# Editing a nanobody against a Legionella regulator

The target is a predicted transcriptional regulator from Legionella, or possibly one domain of it. The site is mostly helical, a hydrophobic patch bordered by charged side chains. Every structure and binding outcome here comes from computation rather than measurement.

Target sequence: MITNESKEALAYLESLIGKKPTLGDHLLAIRQGEEMTQAAFAKQLGVSRHYLCDIEHNRRYVSPKAAAEFADKLGYSSKQFVRLCLQDMLNREGLDLLVDIQSAA

Starting nanobody: EVQLVESGGGLVQTGDSLRLSCAASGSDEIPLAMAWFRQAPGKQRELVARVGLLGRTTYADFAKVRFTISRDTAKQTVYLQMSSLRPEDTAVYYCAVKQLLGDYWGQGTQVTVSS

Numbering runs sequentially along each chain, without an antibody scheme. At the start, binder I30 (CDR1) lies against target H26, I30, Y76, F81 and L84, while binder D28 forms a salt bridge with target R83. CDR2 sits by target E34, and CDR3 reaches target L16 and P21. Edits are always in the binder, and each variant is compared with the parent, the best design so far.

## 1. D28->T, L53->K

With D28->T in CDR1 and L53->K in CDR2, the binder is predicted to be far looser than the parent. No reliable pose emerges. Threonine cannot keep the salt bridge to target R83, and lysine brings charge where leucine lay against target I30 and Y76. Either could be responsible.

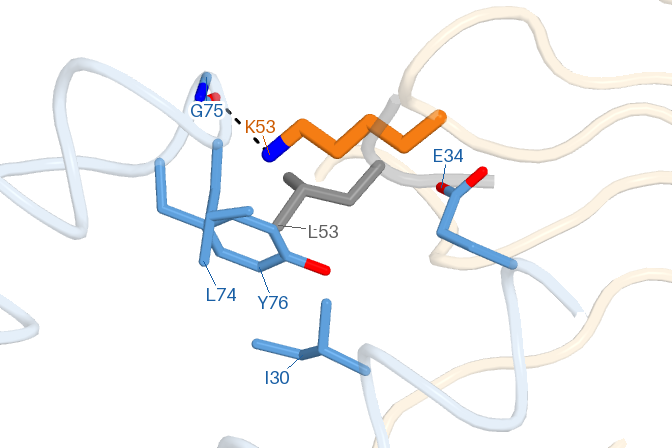
L53->K near target I30, E34 and Y76, with the old side chain gray, the new one orange and target residues blue. The close-ups each come from a single predicted structure, whose polar contacts are dashed; a bond that most other predictions lack is treated as absent in the text.

## 2. G52->N

Given G52->N in CDR2, predicted binding rises. Glycine only grazes target E34, whereas asparagine hydrogen-bonds to the backbone of target G33. The side chain probably helps by reaching a polar group that glycine leaves unused. This variant becomes the parent.

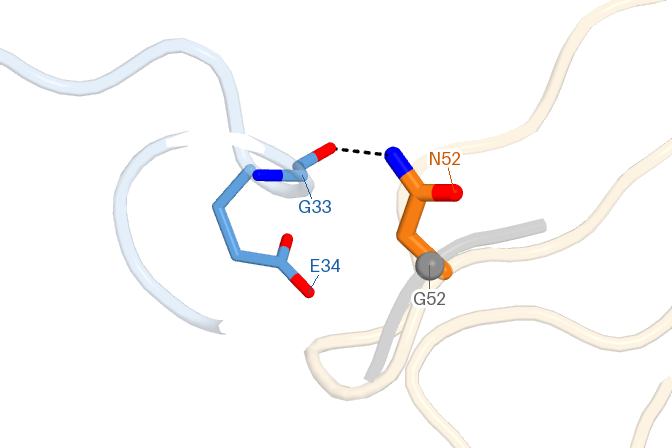
G52->N beside target G33 and E34.

## 3. D28->Y, E29->L, I30->Q

Computationally, the binder carrying D28->Y, E29->L and I30->Q compares very unfavorably with the parent. The model cannot place it with confidence. These CDR1 edits remove the charge facing target R83 and put an amide into the hydrophobic patch around target F81 and L84. Both are plausible costs, while binder E29 had little contact to lose.

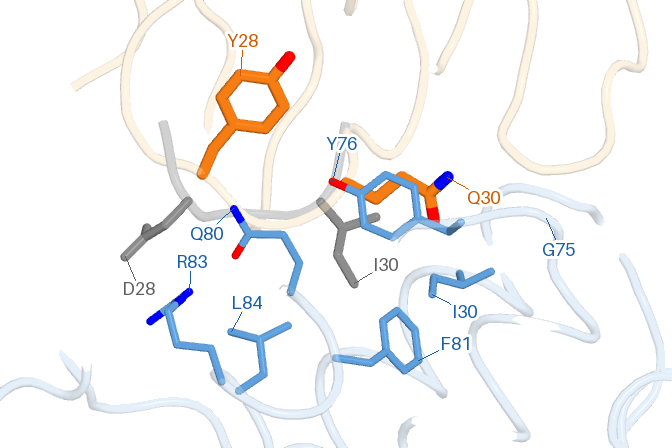
I30->Q and D28->Y laid onto the parent's pose, near target Y76, F81, R83 and L84.

## 4. L53->F

The L53->F variant looks like a much worse binder in the prediction. There is no dependable pose to inspect. Leucine rests on target I30 and Y76, and a rigid ring may not fit there with these neighboring binder residues.

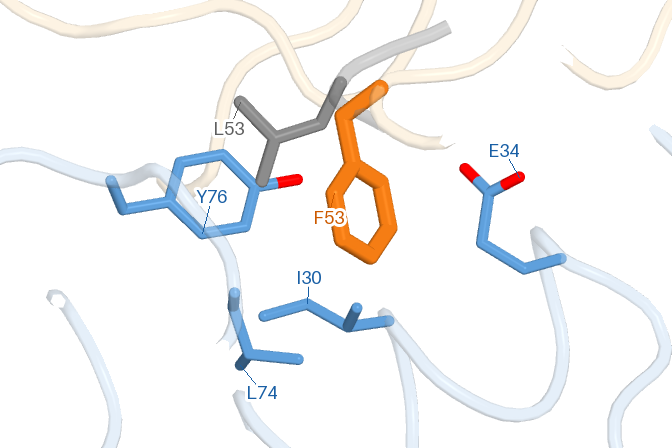
L53->F among target I30, E34, L74 and Y76.

## 5. I30->L, N52->K, L53->F

Together, I30->L, N52->K and L53->F give a binder predicted to be tighter. Binder L30 gives up target I30 and picks up Q80. Binder K52 keeps the bond to target G33 and leans on E34, while binder F53 extends its contacts to target L74 and F81. The binder also engages target I2, though its R56 loses the salt bridge to target E35.

The phenylalanine that failed alone now fits. Perhaps the differently branched leucine makes room for it, since both touch target Y76 and F81, but no edit can take sole credit. All three carry forward.

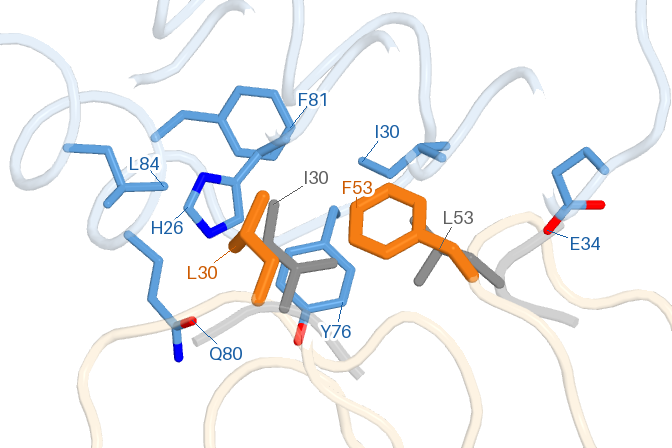
I30->L and L53->F against target H26, I30, Y76, F81 and L84.

## 6. L32->M, F53->A, K98->H

Modelled binding drops with L32->M, F53->A and K98->H. In CDR1, methionine keeps leucine's contacts with target A29 and I30. Alanine still touches target Y76 but cannot reach I30, L74 or F81. In CDR3, histidine trades a salt bridge with target E5 for a hydrogen bond. The lost ring is the likeliest cost, though it is not isolated.

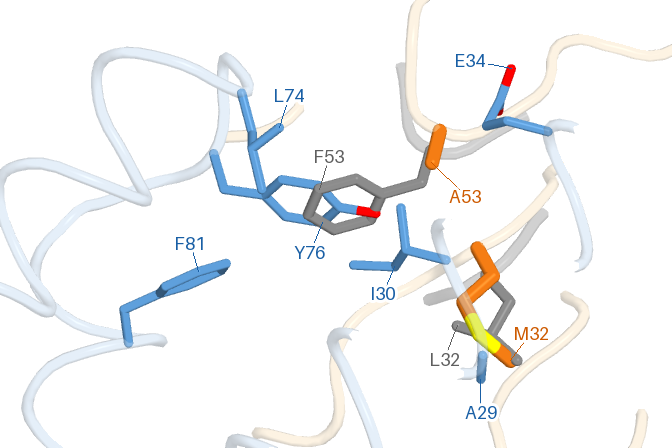
F53->A and L32->M near target A29, I30, Y76 and F81.

## 7. V97->F, Y104->F

With V97->F and Y104->F, the binder computes as comparable to the parent. Both CDR3 positions are peripheral: 97 only brushes target I2, and 104 makes no lasting contact, before or after. The parent stays.

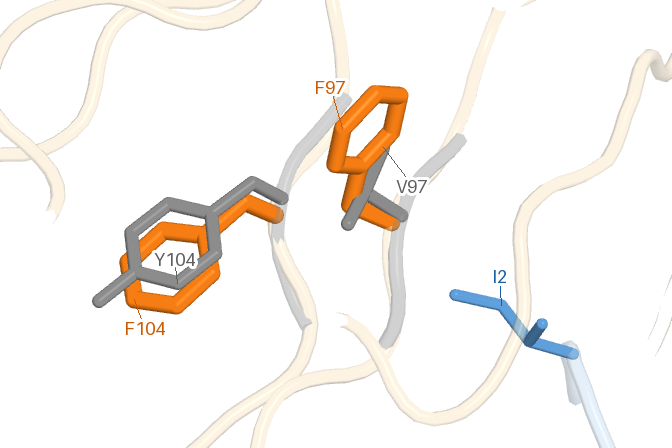
V97->F and Y104->F, with target I2.

## 8. D28->I, L54->T, L100->W

The variant with D28->I, L54->T and L100->W looks far worse in the model. Its pose is too uncertain to read. Tryptophan may be too bulky for leucine's place among target L13, L16, P21, D25 and H26. However, isoleucine also removes the charge facing target R83, and threonine offers less hydrophobic surface to target L74.

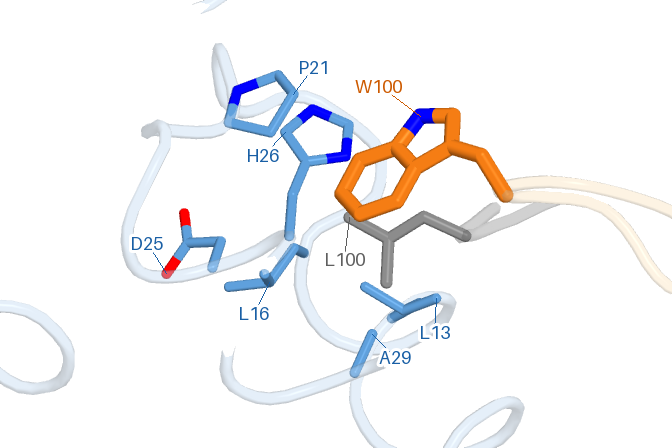
L100->W among target L13, L16, P21, D25 and H26.

## 9. A33->L, F53->Y, K98->S

A33->L, F53->Y and K98->S leave the binder looser by prediction. Neither binder L33, in CDR1, nor S98 keeps a steady hold on the target's N-terminus. Binder Y53 loses target L74 and F81 and sits toward G33 and E34, and the bond from binder K52 to target G33 goes. A rearranged CDR2 may explain the decline.

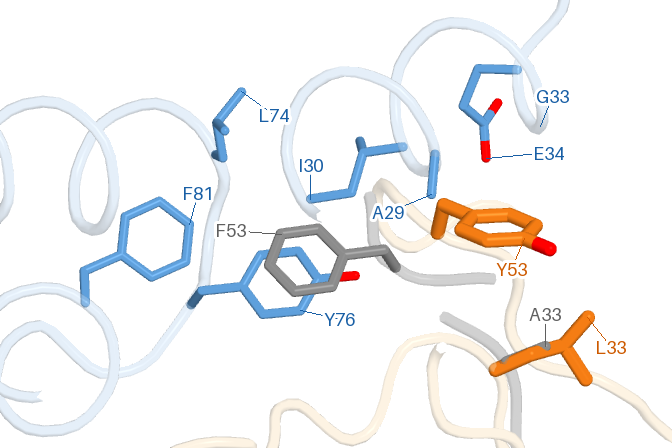
F53->Y and A33->L near target A29, I30, G33, E34 and Y76.

## 10. K52->R, L100->I

Given K52->R and L100->I, computed binding rises. Arginine preserves the bond to target G33, though it no longer lies on E34. Isoleucine exchanges target L16 for A29, keeping L13, P21, D25 and H26. CDR1 also resettles, with binder S27 bonding to target R83 and binder D28 moving to target Q87. The gain may reflect a better overall fit, and I cannot divide it between the edits. Both pass into the new parent.

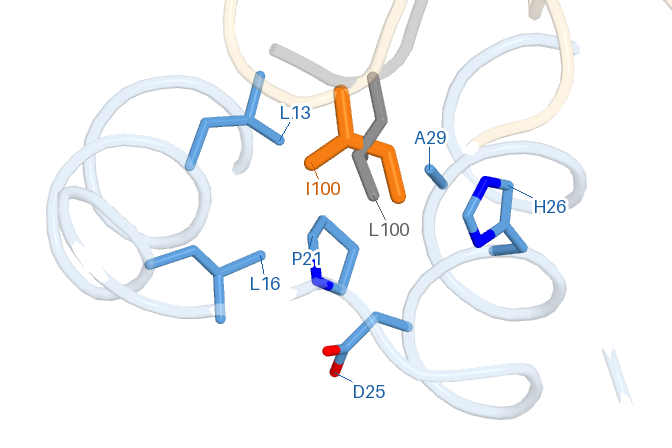
L100->I among target L13, P21, D25, H26 and A29.

## 11. L54->V

Computationally, the L54->V binder compares unfavorably with the parent. Valine still touches target I30, E34 and L74, and adds a backbone hydrogen bond to E34, so local contacts do not explain the loss. The shorter side chain may seat the binder differently: binder D28 leaves target Q87 and approaches the like-charged target D100.

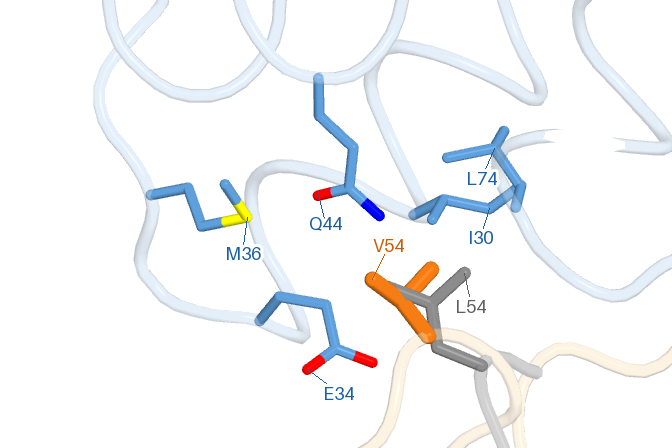
L54->V beside target I30, E34 and L74.

## 12. L32->D

The L32->D variant is predicted to be a much worse binder. Leucine rests on target A29, whereas aspartate hardly reaches A29 or I30. A carboxylate beside this nonpolar surface probably sheds water without finding a partner to compensate.

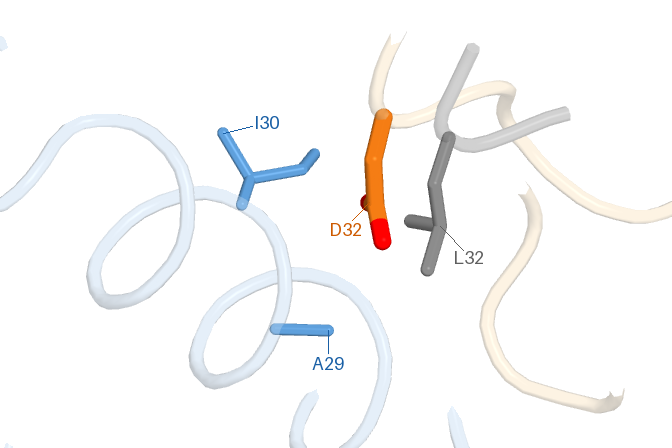
L32->D facing target A29 and I30.

## 13. E29->F

With E29->F, predicted binding is on par with the parent's. The ring keeps target P21 and H26 and adds L13 and A29. But the pose shifts, and backbone hydrogen bonds to target R83 and H26 disappear. Gains and losses seem to cancel, and the edit is not kept.

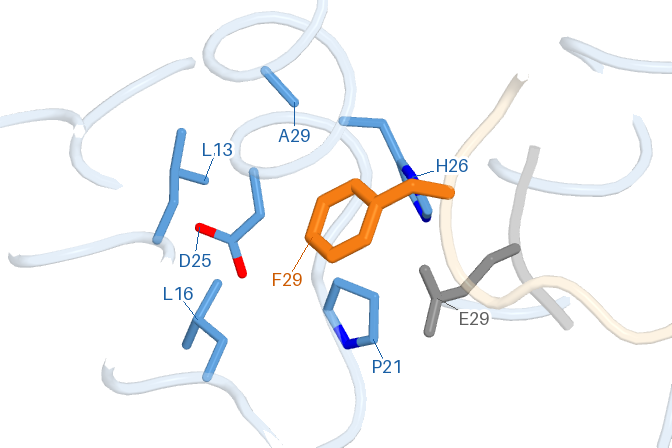
E29->F near target L13, P21, H26 and A29.

## 14. F53->Y

Modelled binding drops sharply with F53->Y. Tyrosine keeps target I30, Y76 and F81 and even adds L74, while CDR1 rearranges around target R83. The contacts alone do not explain so large a fall. I suspect the hydroxyl is costly to bury in this hydrophobic patch, which would also fit variant 9.

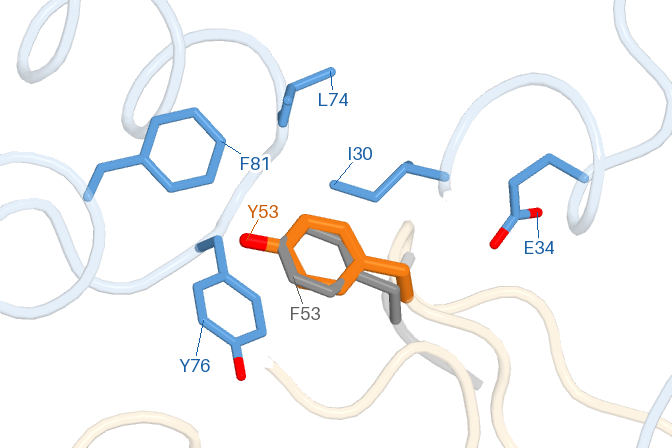
F53->Y among target I30, L74, Y76 and F81.

## 15. F53->L, L101->V

The binder carrying F53->L and L101->V computes as far less favorable than the parent. Binder L53 retains target I30 and Y76 but loses F81, and binder V101 retains target L16 but loses P21. Leucine served at 53 in earlier parents, so either its new surroundings call for the ring, the shortened CDR3 side chain is costly, or both.

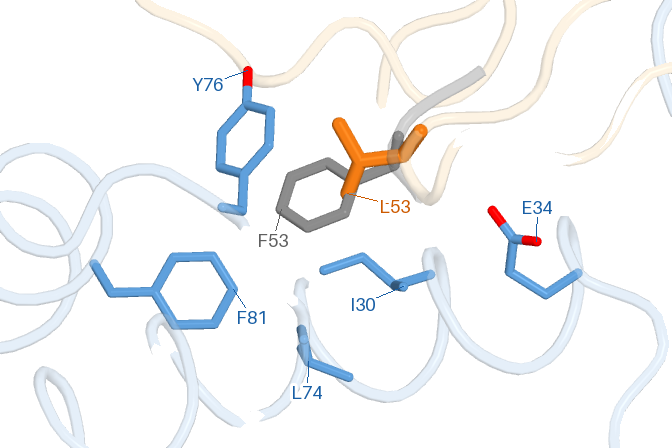
F53->L near target I30, Y76 and F81.

## 16. D28->P

The D28->P variant looks neither better nor worse in the prediction. Proline keeps target Q87, adds L98 and makes a backbone hydrogen bond to R83. In this parent the aspartate has no salt bridge to lose, which probably makes its charge expendable. The parent is retained.

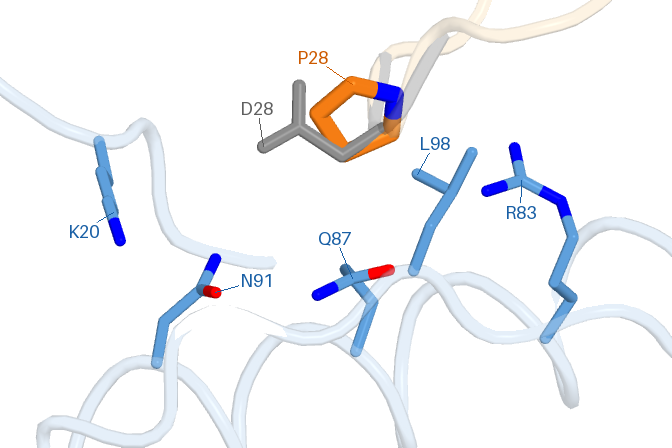
D28->P near target R83, Q87 and L98.

## 17. D28->E, L30->F, P31->V

With D28->E, L30->F and P31->V, the binder is predicted to be looser. Binder E28 leaves target Q87 for a salt bridge with R83, F30 adds target I30 and Y76, and V31 bonds through its backbone to target Y76. Yet binder E29 comes off target P21, and S27 loses target R83. The larger ring or the loss of proline's rigidity may distort CDR1 enough to outweigh the new contacts.

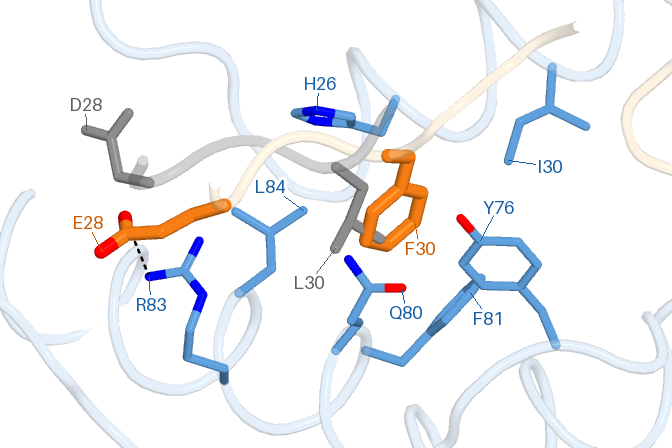
L30->F and D28->E near target H26, Y76, F81, R83 and L84.

## 18. S27->G

Given S27->G, computed binding stays level. This CDR1 residue bonds to target R83 through its backbone, which glycine does too, so the hydroxyl appears unnecessary. The parent stays.

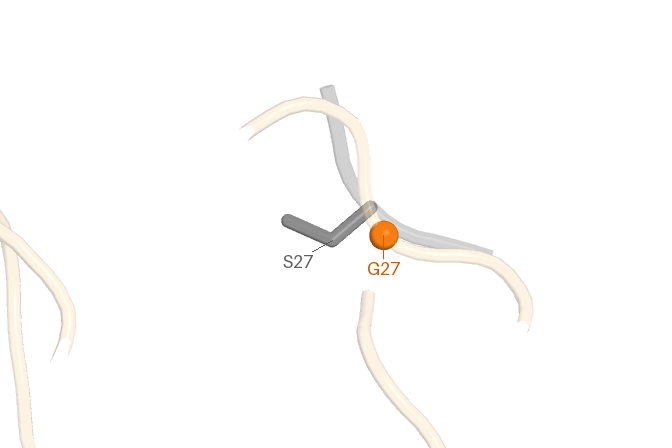
S27->G, with no target residue close enough to draw.

## 19. K98->Y

In the model, the K98->Y binder performs comparably to the parent. Tyrosine abandons target I2, T3 and the salt bridge to E5, and binder F37 and R50 also release target I2. This N-terminal contact evidently contributes little, which points toward the other edits in variants 6 and 9.

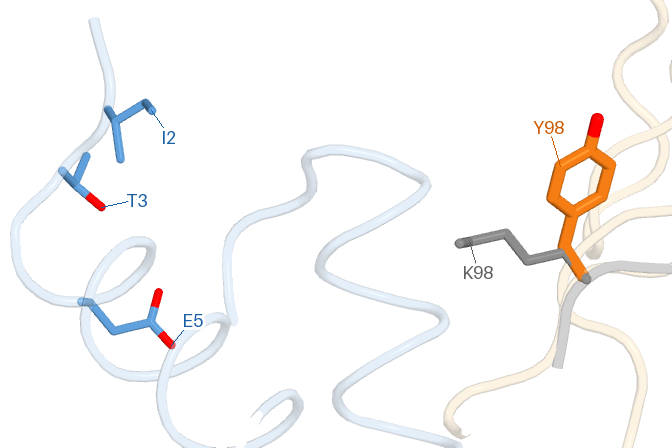
K98->Y near target I2, T3 and E5.

## What this target wants

The best design is variant 10, carrying I30->L, G52->R, L53->F and L100->I. It is predicted to bind far better than the starting nanobody, with a confidently modelled interface.

Final nanobody: EVQLVESGGGLVQTGDSLRLSCAASGSDELPLAMAWFRQAPGKQRELVARVRFLGRTTYADFAKVRFTISRDTAKQTVYLQMSSLRPEDTAVYYCAVKQILGDYWGQGTQVTVSS

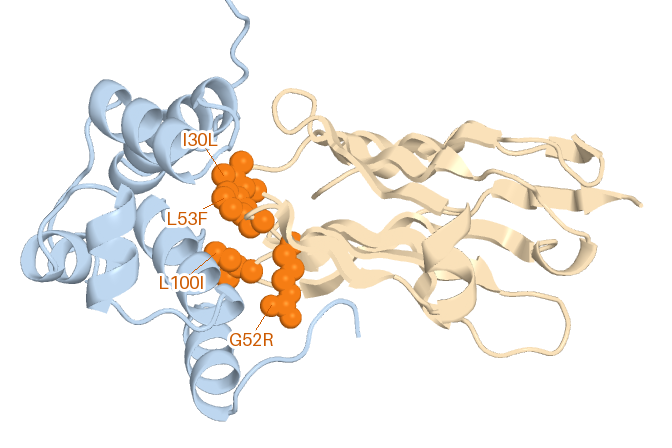
The final complex, with the target pale blue, the binder pale orange and side chains that differ from the start as orange spheres.

The predictions favor closely fitted hydrophobic side chains over the patch formed by target I30, Y76, F81 and L84. Binder L30 and F53 cover it, with the ring favored only alongside its accompanying edits. Leucines at binder 32 and 54 flank them, and binder I100 and L101 cover the surface around target P21. At binder 52, they favor a hydrogen-bond donor that reaches the backbone of target G33.

Binder 27, 28, 29 and 98 each tolerate a substitution in the final design, and the salt bridges at the rim appear optional there. The predictions argue against charge at binder 32, a hydroxyl on the ring at 53 and a shorter side chain at 54. Less certainly, since those edits came in groups, they disfavor polarity or extra bulk at 30, tryptophan at 100 and shortening at 101.